User: The target is CheW protein from Bacillota.

Target sequence: MSVQLVVFALGTDEYGIDISTINGILRAKKFKIQSLPDTDKSIEGIINLRGQINYIFNLRTKFNLVKKEFLEESKFIMLNVNGSTTGCIVDEVTDIVKLDDQDIQLAPEFINTCSSSYITGIGKLEDRMIIILDPQKIFAKEINLIE

Starting minibinder: QSRRERIFRFLLRKLEEFLKKQGVSAEKKKELERTFELLFELGDFDEDFDEEDARDFLDLMERYFLNNMGLDADAIKKFFEELFDEVIDRFFNQ

A model of the two together, with the target as the first chain:
């Protein structure tokens, strides 16, 4: 069995999300993000996408990484989370990869103290390691607070 | 037909020609064309599709080819460089 991942960068680290859960890969530069007062810090703001308001989350903030200004190559990855479209901003989309089960080391088997339930596993591709994320879990808390 | 649809069809035709020239198996060709279609759909290439959208899409496809095809890297790079030039010439320059 295999999975196809959209691979993206946050700094020097690479992350992957199953392409089947992705609704869009958009140039962040084309949109104006409007900040929302008094909201969770991981919520960067909202954008207008074809007349629909979409929340944009900042994964650097979610992962407690140093926050950086958006880059020319920054992208929004738009995700389908529980029937709603939610986006996140990333530094760059770097690859599309296909991984078989043998290329993936599942998180529960090898990370017994991991508190990050949204990590599905680690994909191994030659000399690269890709942290595989479960989009349904990344923003579960934040989406509940908005509702 | 929209410009987006015309660009999609142009790119798909060029991709098929390149894969045939490279002798890629029918199964692999079909997989690559499906991935191309998915990525093009995800890119939100509306009527306001611009040169930077084209560059971003083709750069991602080139990276995908280099990492996933086992083909000659120089041939892949030349193909995508020429393809970008053709897209600009046909759809963005008068």
């Amino acid at each position: 069995m295999s999975v196809q991942l959209v691979v993206f960068a946050l700094g020097t680290d690479e992350y992957g999300i199953d392409i089947s859960t992705i609704n869009g890969i958009l140039r962040a530069k084309k949109f104006k993000i409007q900040s929302l007062p008094d909201t969770d810090k991981s919520i960067e703001g909202i954008i207008n996408l074809r007349g629909q308001i979409n929340y944009i989350f900042n994964l650097r903030t979610k992962f407690n990484l140093v926050k950086k200004e958006f880059l020319e190559e920054s992208k929004f990855i738009m995700l389908n989370v529980n029937g709603s479209t939610t986006g996140c901003i990333v530094d760059e989309v770097t690859d599309i990869v296909k991984l078989d089960d043998q290329d993936i080391q599942l998180a529960p088997e090898f990370i017994n103290t991991c508190s990050s339930s949204y990590i599905t596993g680690i994909g191994k591709l030659e000399d690269r390691m890709i942290i595989i994320l479960d989009p349904q879990k990344i923003f579960a808390k934040e989406i509940n607070l908005i509702e | 037909q929209s410009r987006r649809e015309r660009i999609f069809r142009f790119l798909l035709r060029k991709l098929e020609e390149f894969l045939k020239k490279q002798g890629v198996s029918a199964e692999k060709k079909k997989e690559l064309e499906r991935t191309f279609e998915l990525l093009f759909e995800l890119g939100d290439f509306d009527e306001d599709f611009d040169e930077e959208d084209a560059r971003d899409f083709l750069d991602l496809m080139e990276r995908y080819f280099l990492n996933n095809m086992g083909l000659d890297a120089d041939a892949i790079k030349k193909f995508f460089e020429e393809l970008f030039d053709e897209v600009i010439d046909r759809f963005f320059n008068q």

Every structure and outcome here is predicted, with no measurements behind it.

Is there any binding benefit from D46Q+D56L+L71V?

Model: No predicted benefit or harm, so the starting design remains the incumbent. Binder loop residue Q46 and helix 3 residue L56 still touch the target's R50 and K75 respectively, but give up the aspartates' salt bridges. Those seem dispensable in this combination. Loop position 71 has no steady contact either way.

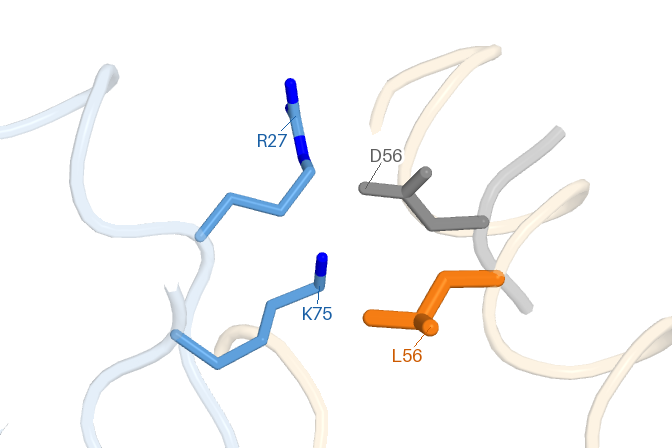
D56L beside target R27 and K75, with the old side chain gray, the new one orange and target residues blue. Only one of the repeated predictions is pictured each time, with dashes for its possible hydrogen bonds; some don't hold up in repeat predictions, and the text doesn't count them.

User: Assess whether D53E+D56E+Y64K damages binding.

Model: It does; predicted binding suffers badly. The longer acids keep their salt bridges to the target's R27, K30 and K75. K64, also in helix 3, trades tyrosine's packing on target I96 for a backbone hydrogen bond and a salt bridge to D95, while helix 2 loses its links to target Q4 and K98. Losing the ring may matter, though no substitution is isolated.

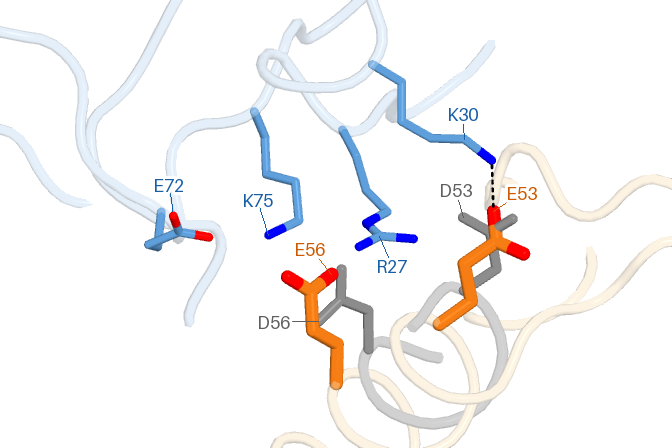
D53E and D56E near target R27, K30 and K75.

User: How does D44E+R63Y change affinity?

Model: It probably lowers it. E44, in helix 2, preserves the contacts with target L26 and R50. Y63, in helix 3, lies along the target's V93 to D95 strand but loses arginine's hydrogen bond to the T94 backbone. Binder T35 also lets go of target Q4, so the added packing may not repay the lost bonds.

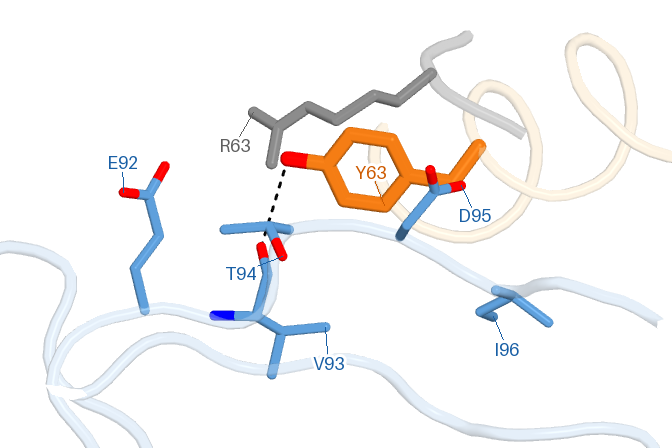
R63Y beside target V93, T94 and D95.

User: Does E52I+D56K+N68D reduce affinity?

Model: Yes, the prediction is far worse, and the pose is too uncertain to read contacts from. In the incumbent, E52 and D56 pair with the target's R27, K29 and K75, and N68 bonds to its I96 backbone. Removing one acid and reversing the other's charge plausibly clashes with that basic patch.

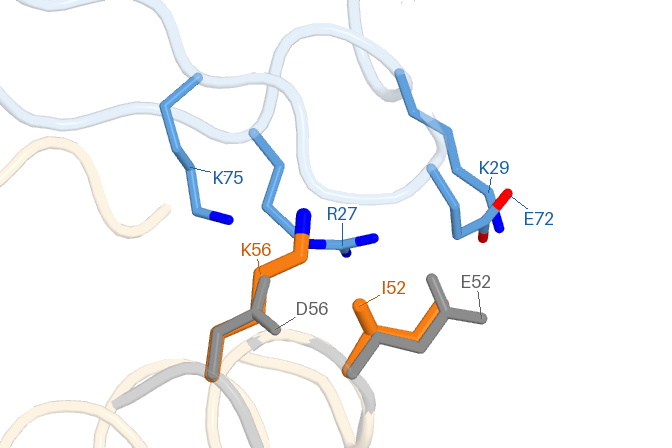
E52I and D56K, laid onto the earlier design's pose, near target R27, K29 and K75.

User: Were the binder to carry E52D+R63L, how would it fare against the incumbent?

Model: Likely worse. The shorter D52 keeps the salt bridge to target R27 but loses K29. L63 packs along the target's V93 to D95 without arginine's backbone hydrogen bonds, and binder L60 slips off target D95 and I96. The cost could come from either substitution or this loosening nearby.

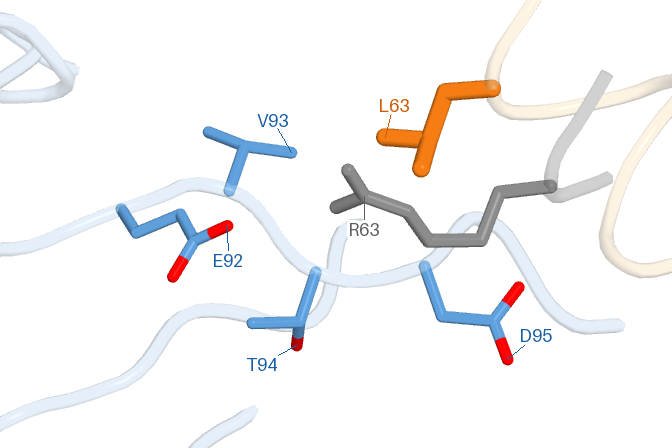
R63L beside target V93, T94 and D95.

User: Any binding benefit from D46K+D56G+N67D?

Model: None; it is a large predicted liability. K46 puts a positive charge by target R50, G56 abandons the salt bridges to R27 and K75, and D67 in helix 3 faces the target's acidic D95, where asparagine makes a hydrogen bond. Charge repulsion is a likely contributor.

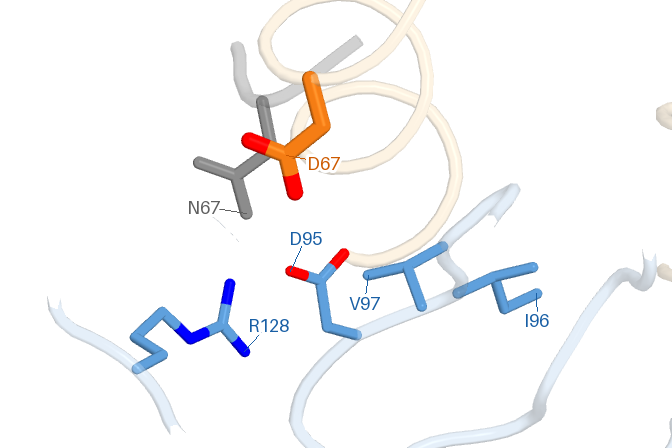
N67D near target D95 and R128.

User: Assess whether L39V+G43M+Y64F damages binding.

Model: It doesn't; predicted binding improves, and this becomes the incumbent. V39 in helix 2 and F64 in helix 3 both keep packing on target I96. M43, also in helix 2, rests against target I25, which glycine only grazes. A better nonpolar fit may outweigh a few lost polar contacts, but the credit can't be divided.

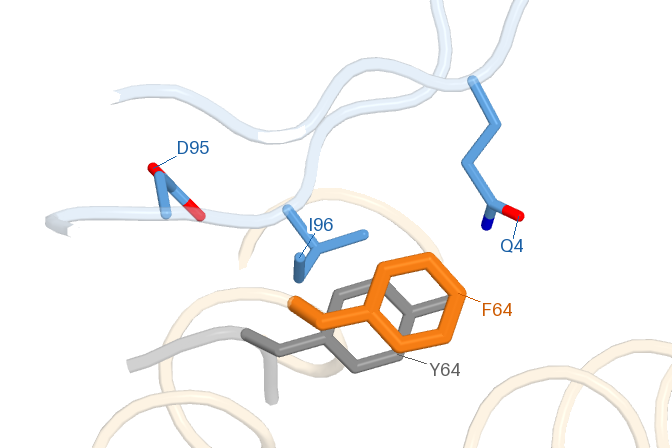
Y64F near target Q4, D95 and I96.

User: How does N67R+N68E change affinity?

Model: It probably raises it, and both substitutions carry forward. R67 turns a hydrogen bond to target D95 into a salt bridge, bonds to the I96 backbone and reaches L125. E68 settles against target K98, which asparagine only brushes. Matching these charges seems to outweigh placing R67 near the target's R128.

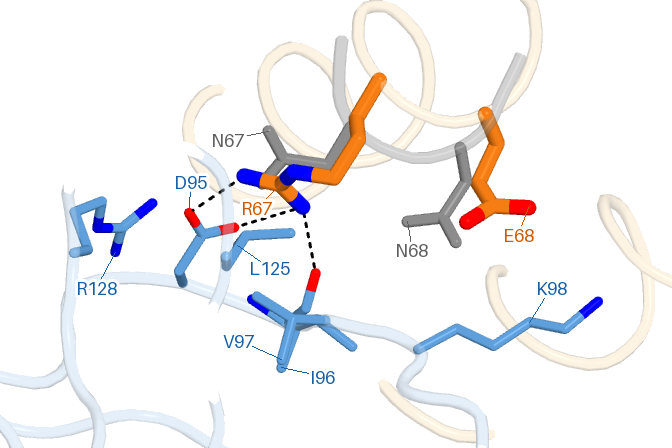
N67R and N68E with target D95, I96, K98, L125 and R128.

User: Does L60T+E68Q reduce affinity?

Model: Yes, sharply in the prediction. L60, in helix 3, packs on target V93 and D95, whereas the smaller threonine makes no steady contact. Q68 comes away from target K98, and binder R67 loses its bond to the I96 backbone. Together, the changes appear to loosen helix 3 from this strand.

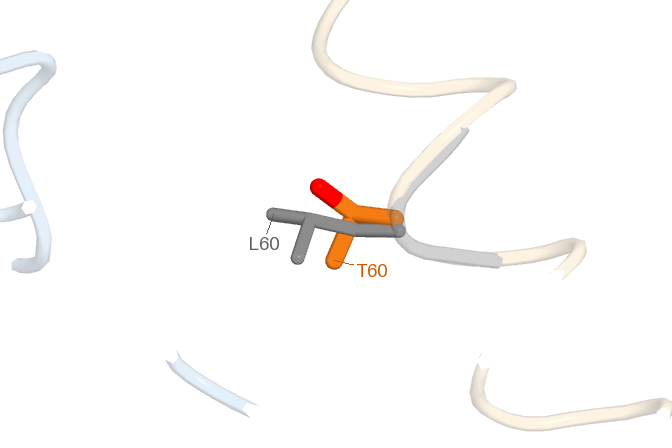
L60T, with the old binder laid onto the new pose and no target residue close enough to draw.

User: Were the binder to carry M43Q+F45I+D48K, how would it fare?

Model: Likely on par with the incumbent, which stays. Position 43 hardly touches target I25 with either residue. In the loop, I45 keeps the target's G24 and L49 but gives up N23, L26 and M78, while K48 retains a backbone hydrogen bond to target K30. The contacts don't explain why less packing costs nothing.

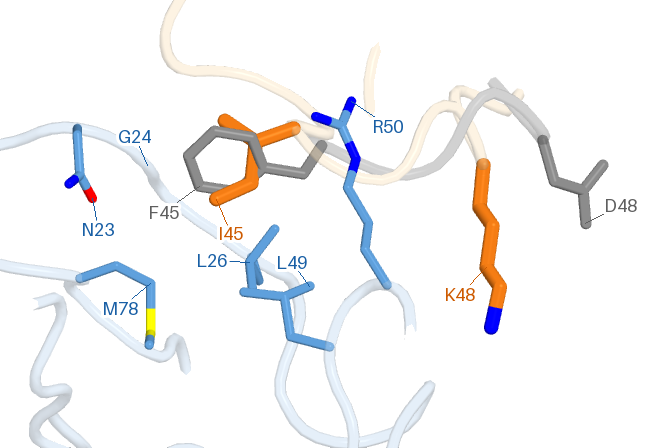
F45I and D48K, with target G24, L26, L49 and M78.

User: Any binding benefit from A26K+F45M?

Model: Yes, a predicted benefit, making this the new incumbent. Position 26, in helix 2, has no steady contact before or after. M45 covers the same target residues as phenylalanine: N23, G24, L26, L49 and M78. Binder D46 now packs on target L26 and F31 and pairs with K30. Flexible methionine may let the loop settle better, though an indirect effect of K26 remains possible.

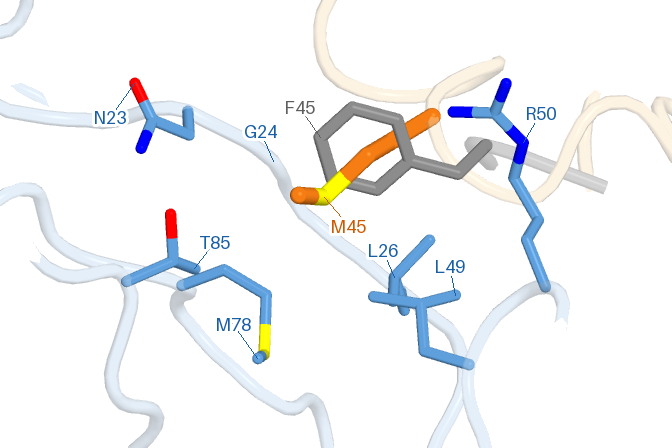
F45M among target N23, G24, L26, L49 and M78.

User: Assess whether L42R+E47D damages binding.

Model: It doesn't; predicted binding is stable, and the incumbent stands. R42, in helix 2, covers less of the target's I19 to I25 stretch than leucine, but keeps the backbone bond to I25 and adds hydrogen bonds to the I19 and I22 backbones. These may offset the lost packing and the salt bridge to target R50 that the shorter loop residue D47 gives up.

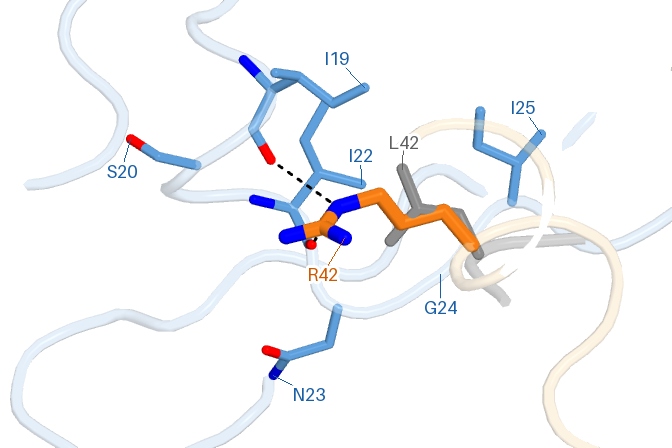
L42R beside target I19, I22 and I25.

User: How does L42F+D46N change affinity?

Model: It probably lowers it. F42 keeps all of leucine's contacts. N46 loses the salt bridge to target K30 and the packing on L26 and F31, while binder E47 and D48 lose their salt bridges too. That suggests a disturbed loop, although the bulkier ring could contribute.

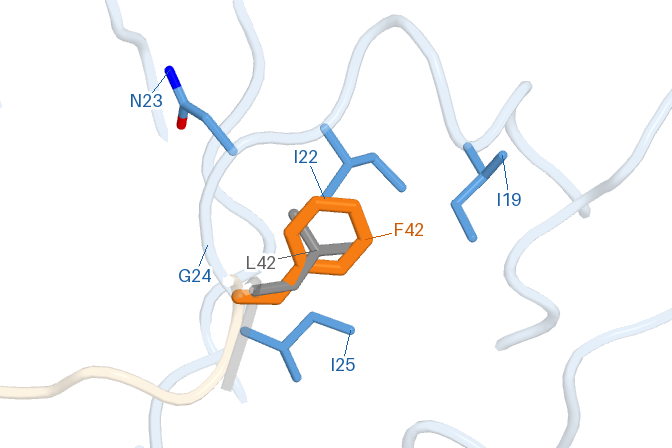
L42F beside target I19, I22, N23 and I25.

User: Does L42I+R63L reduce affinity?

Model: No, predicted affinity holds, so the incumbent is kept. I42 retains the backbone bond to target I25 and most of leucine's packing. L63 gives up the hydrogen bond to the target's T94 backbone. R63L also appears in an earlier losing round, so any cost seems to depend on context.

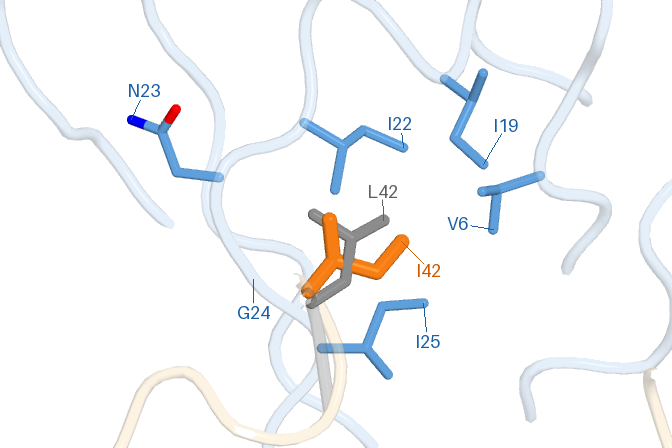
L42I beside target I19, I22, N23 and I25.

User: Were the binder to carry F64Q+R67Q, how would it fare?

Model: Likely worse than the incumbent. Q64 still touches target I96, but with a polar side chain. Q67 hydrogen-bonds to target D95 and I96, yet loses the salt bridge and the packing on L125. Binder M45 also sheds some packing. Weaker nonpolar contact and lost charge pairing could both contribute.

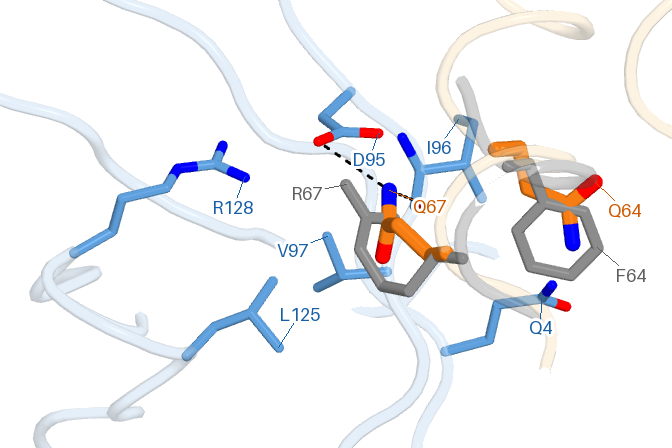
F64Q and R67Q near target D95, I96 and L125.

User: Any binding benefit from D48W+E52D+R63N?

Model: Neither benefit nor harm is predicted, and the incumbent remains. W48 keeps the backbone bond to target K30, replacing the salt bridge with packing. D52 loses its salt bridges to target R27 and K29, and N63 its bond to T94. These polar contacts appear expendable here, unless tryptophan compensates.

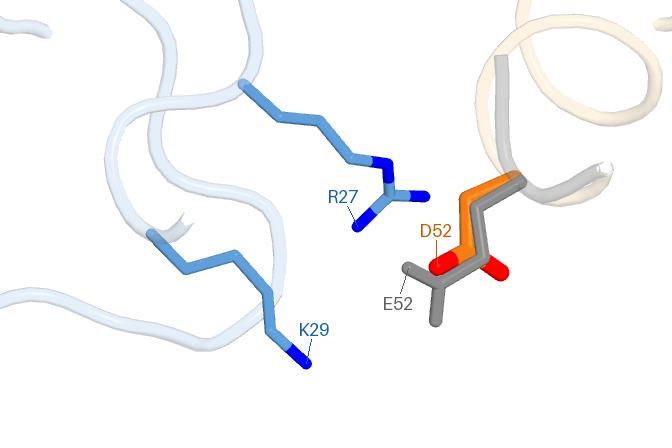
E52D near target R27 and K29.

User: Assess whether E52Q+L60R+R67Y damages binding.

Model: It does; predicted binding suffers. Q52 touches target R27 without a salt bridge. R60 keeps contact with target V93 and bonds to the T94 backbone, but brings charge to leucine's site. Y67 hydrogen-bonds to target D95 and R128, leaving binder R63 to pair with D95. The new bonds apparently fail to replace the incumbent's arrangement.

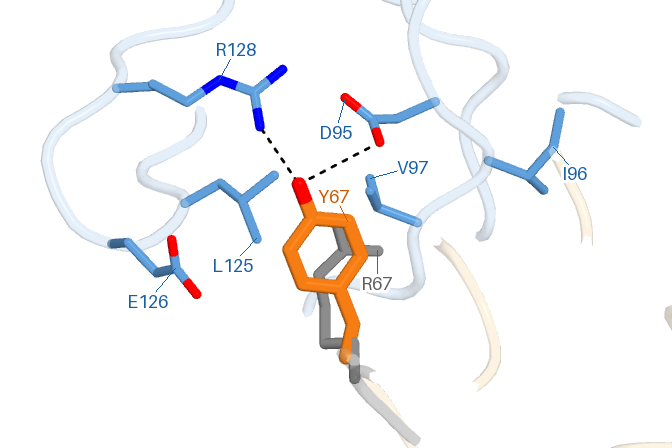
R67Y near target D95, V97, L125 and R128.

User: How does K28E+E47Q change affinity?

Model: It probably leaves it unchanged, so neither is adopted. E28, in helix 2, removes a positive charge near target K98 but forms no steady contact. Q47 still packs on target R50, with a hydrogen bond replacing the salt bridge, which may be enough.

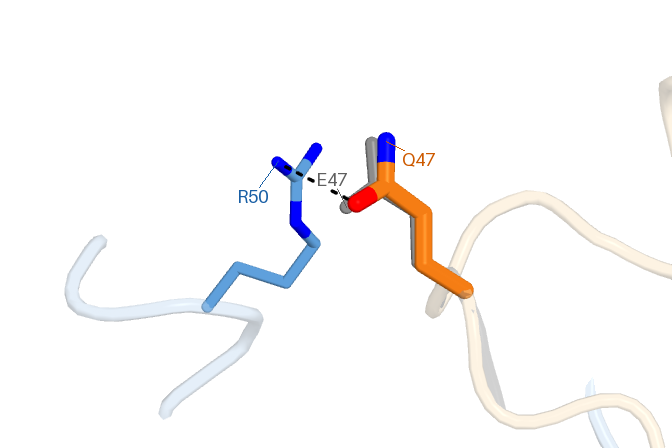
E47Q beside target R50.

User: Which design is best overall, and what does this target want?

Model: The best carries A26K+L39V+G43M+F45M+Y64F+N67R+N68E. It is predicted to bind far better than the start, with a confidently modelled interface.

Final sequence: QSRRERIFRFLLRKLEEFLKKQGVSKEKKKELERTFELVFELMDMDEDFDEEDARDFLDLMERFFLREMGLDADAIKKFFEELFDEVIDRFFNQ

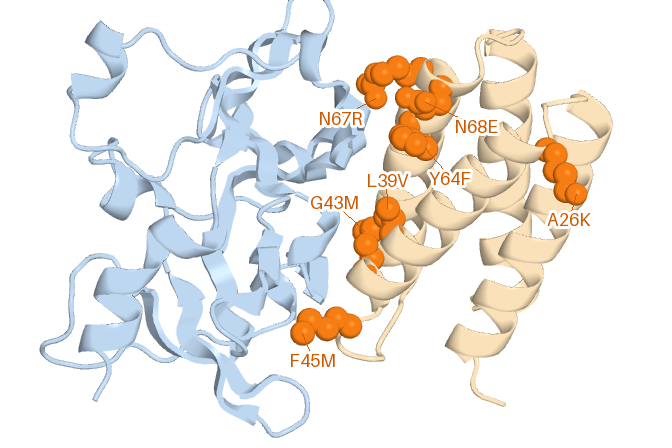
The whole final complex, with the target pale blue, the binder pale orange and side chains that differ from the start as orange spheres.

The predictions favor nonpolar packing at two sites, though combined substitutions make individual credit uncertain. Along the target's V93 to I96 strand, they favor binder V39, L60 and F64. Around target I19 to L26, they favor M45, which also reaches L49 and M78, and a backbone bond from position 42, where leucine, isoleucine and arginine all serve.

They also favor matched charges: binder R67 against target D95, E31 and E68 against K98, and acids such as D46, D53 and D56 facing the basic patch of R27, K30 and K75. Binder positions 47, 48 and 63 look more tolerant, as does 52, depending on context.

The predictions argue against polar or charged replacements at 60 and 64, lysine at 46 or 56, and an acid at 67 facing the target's D95.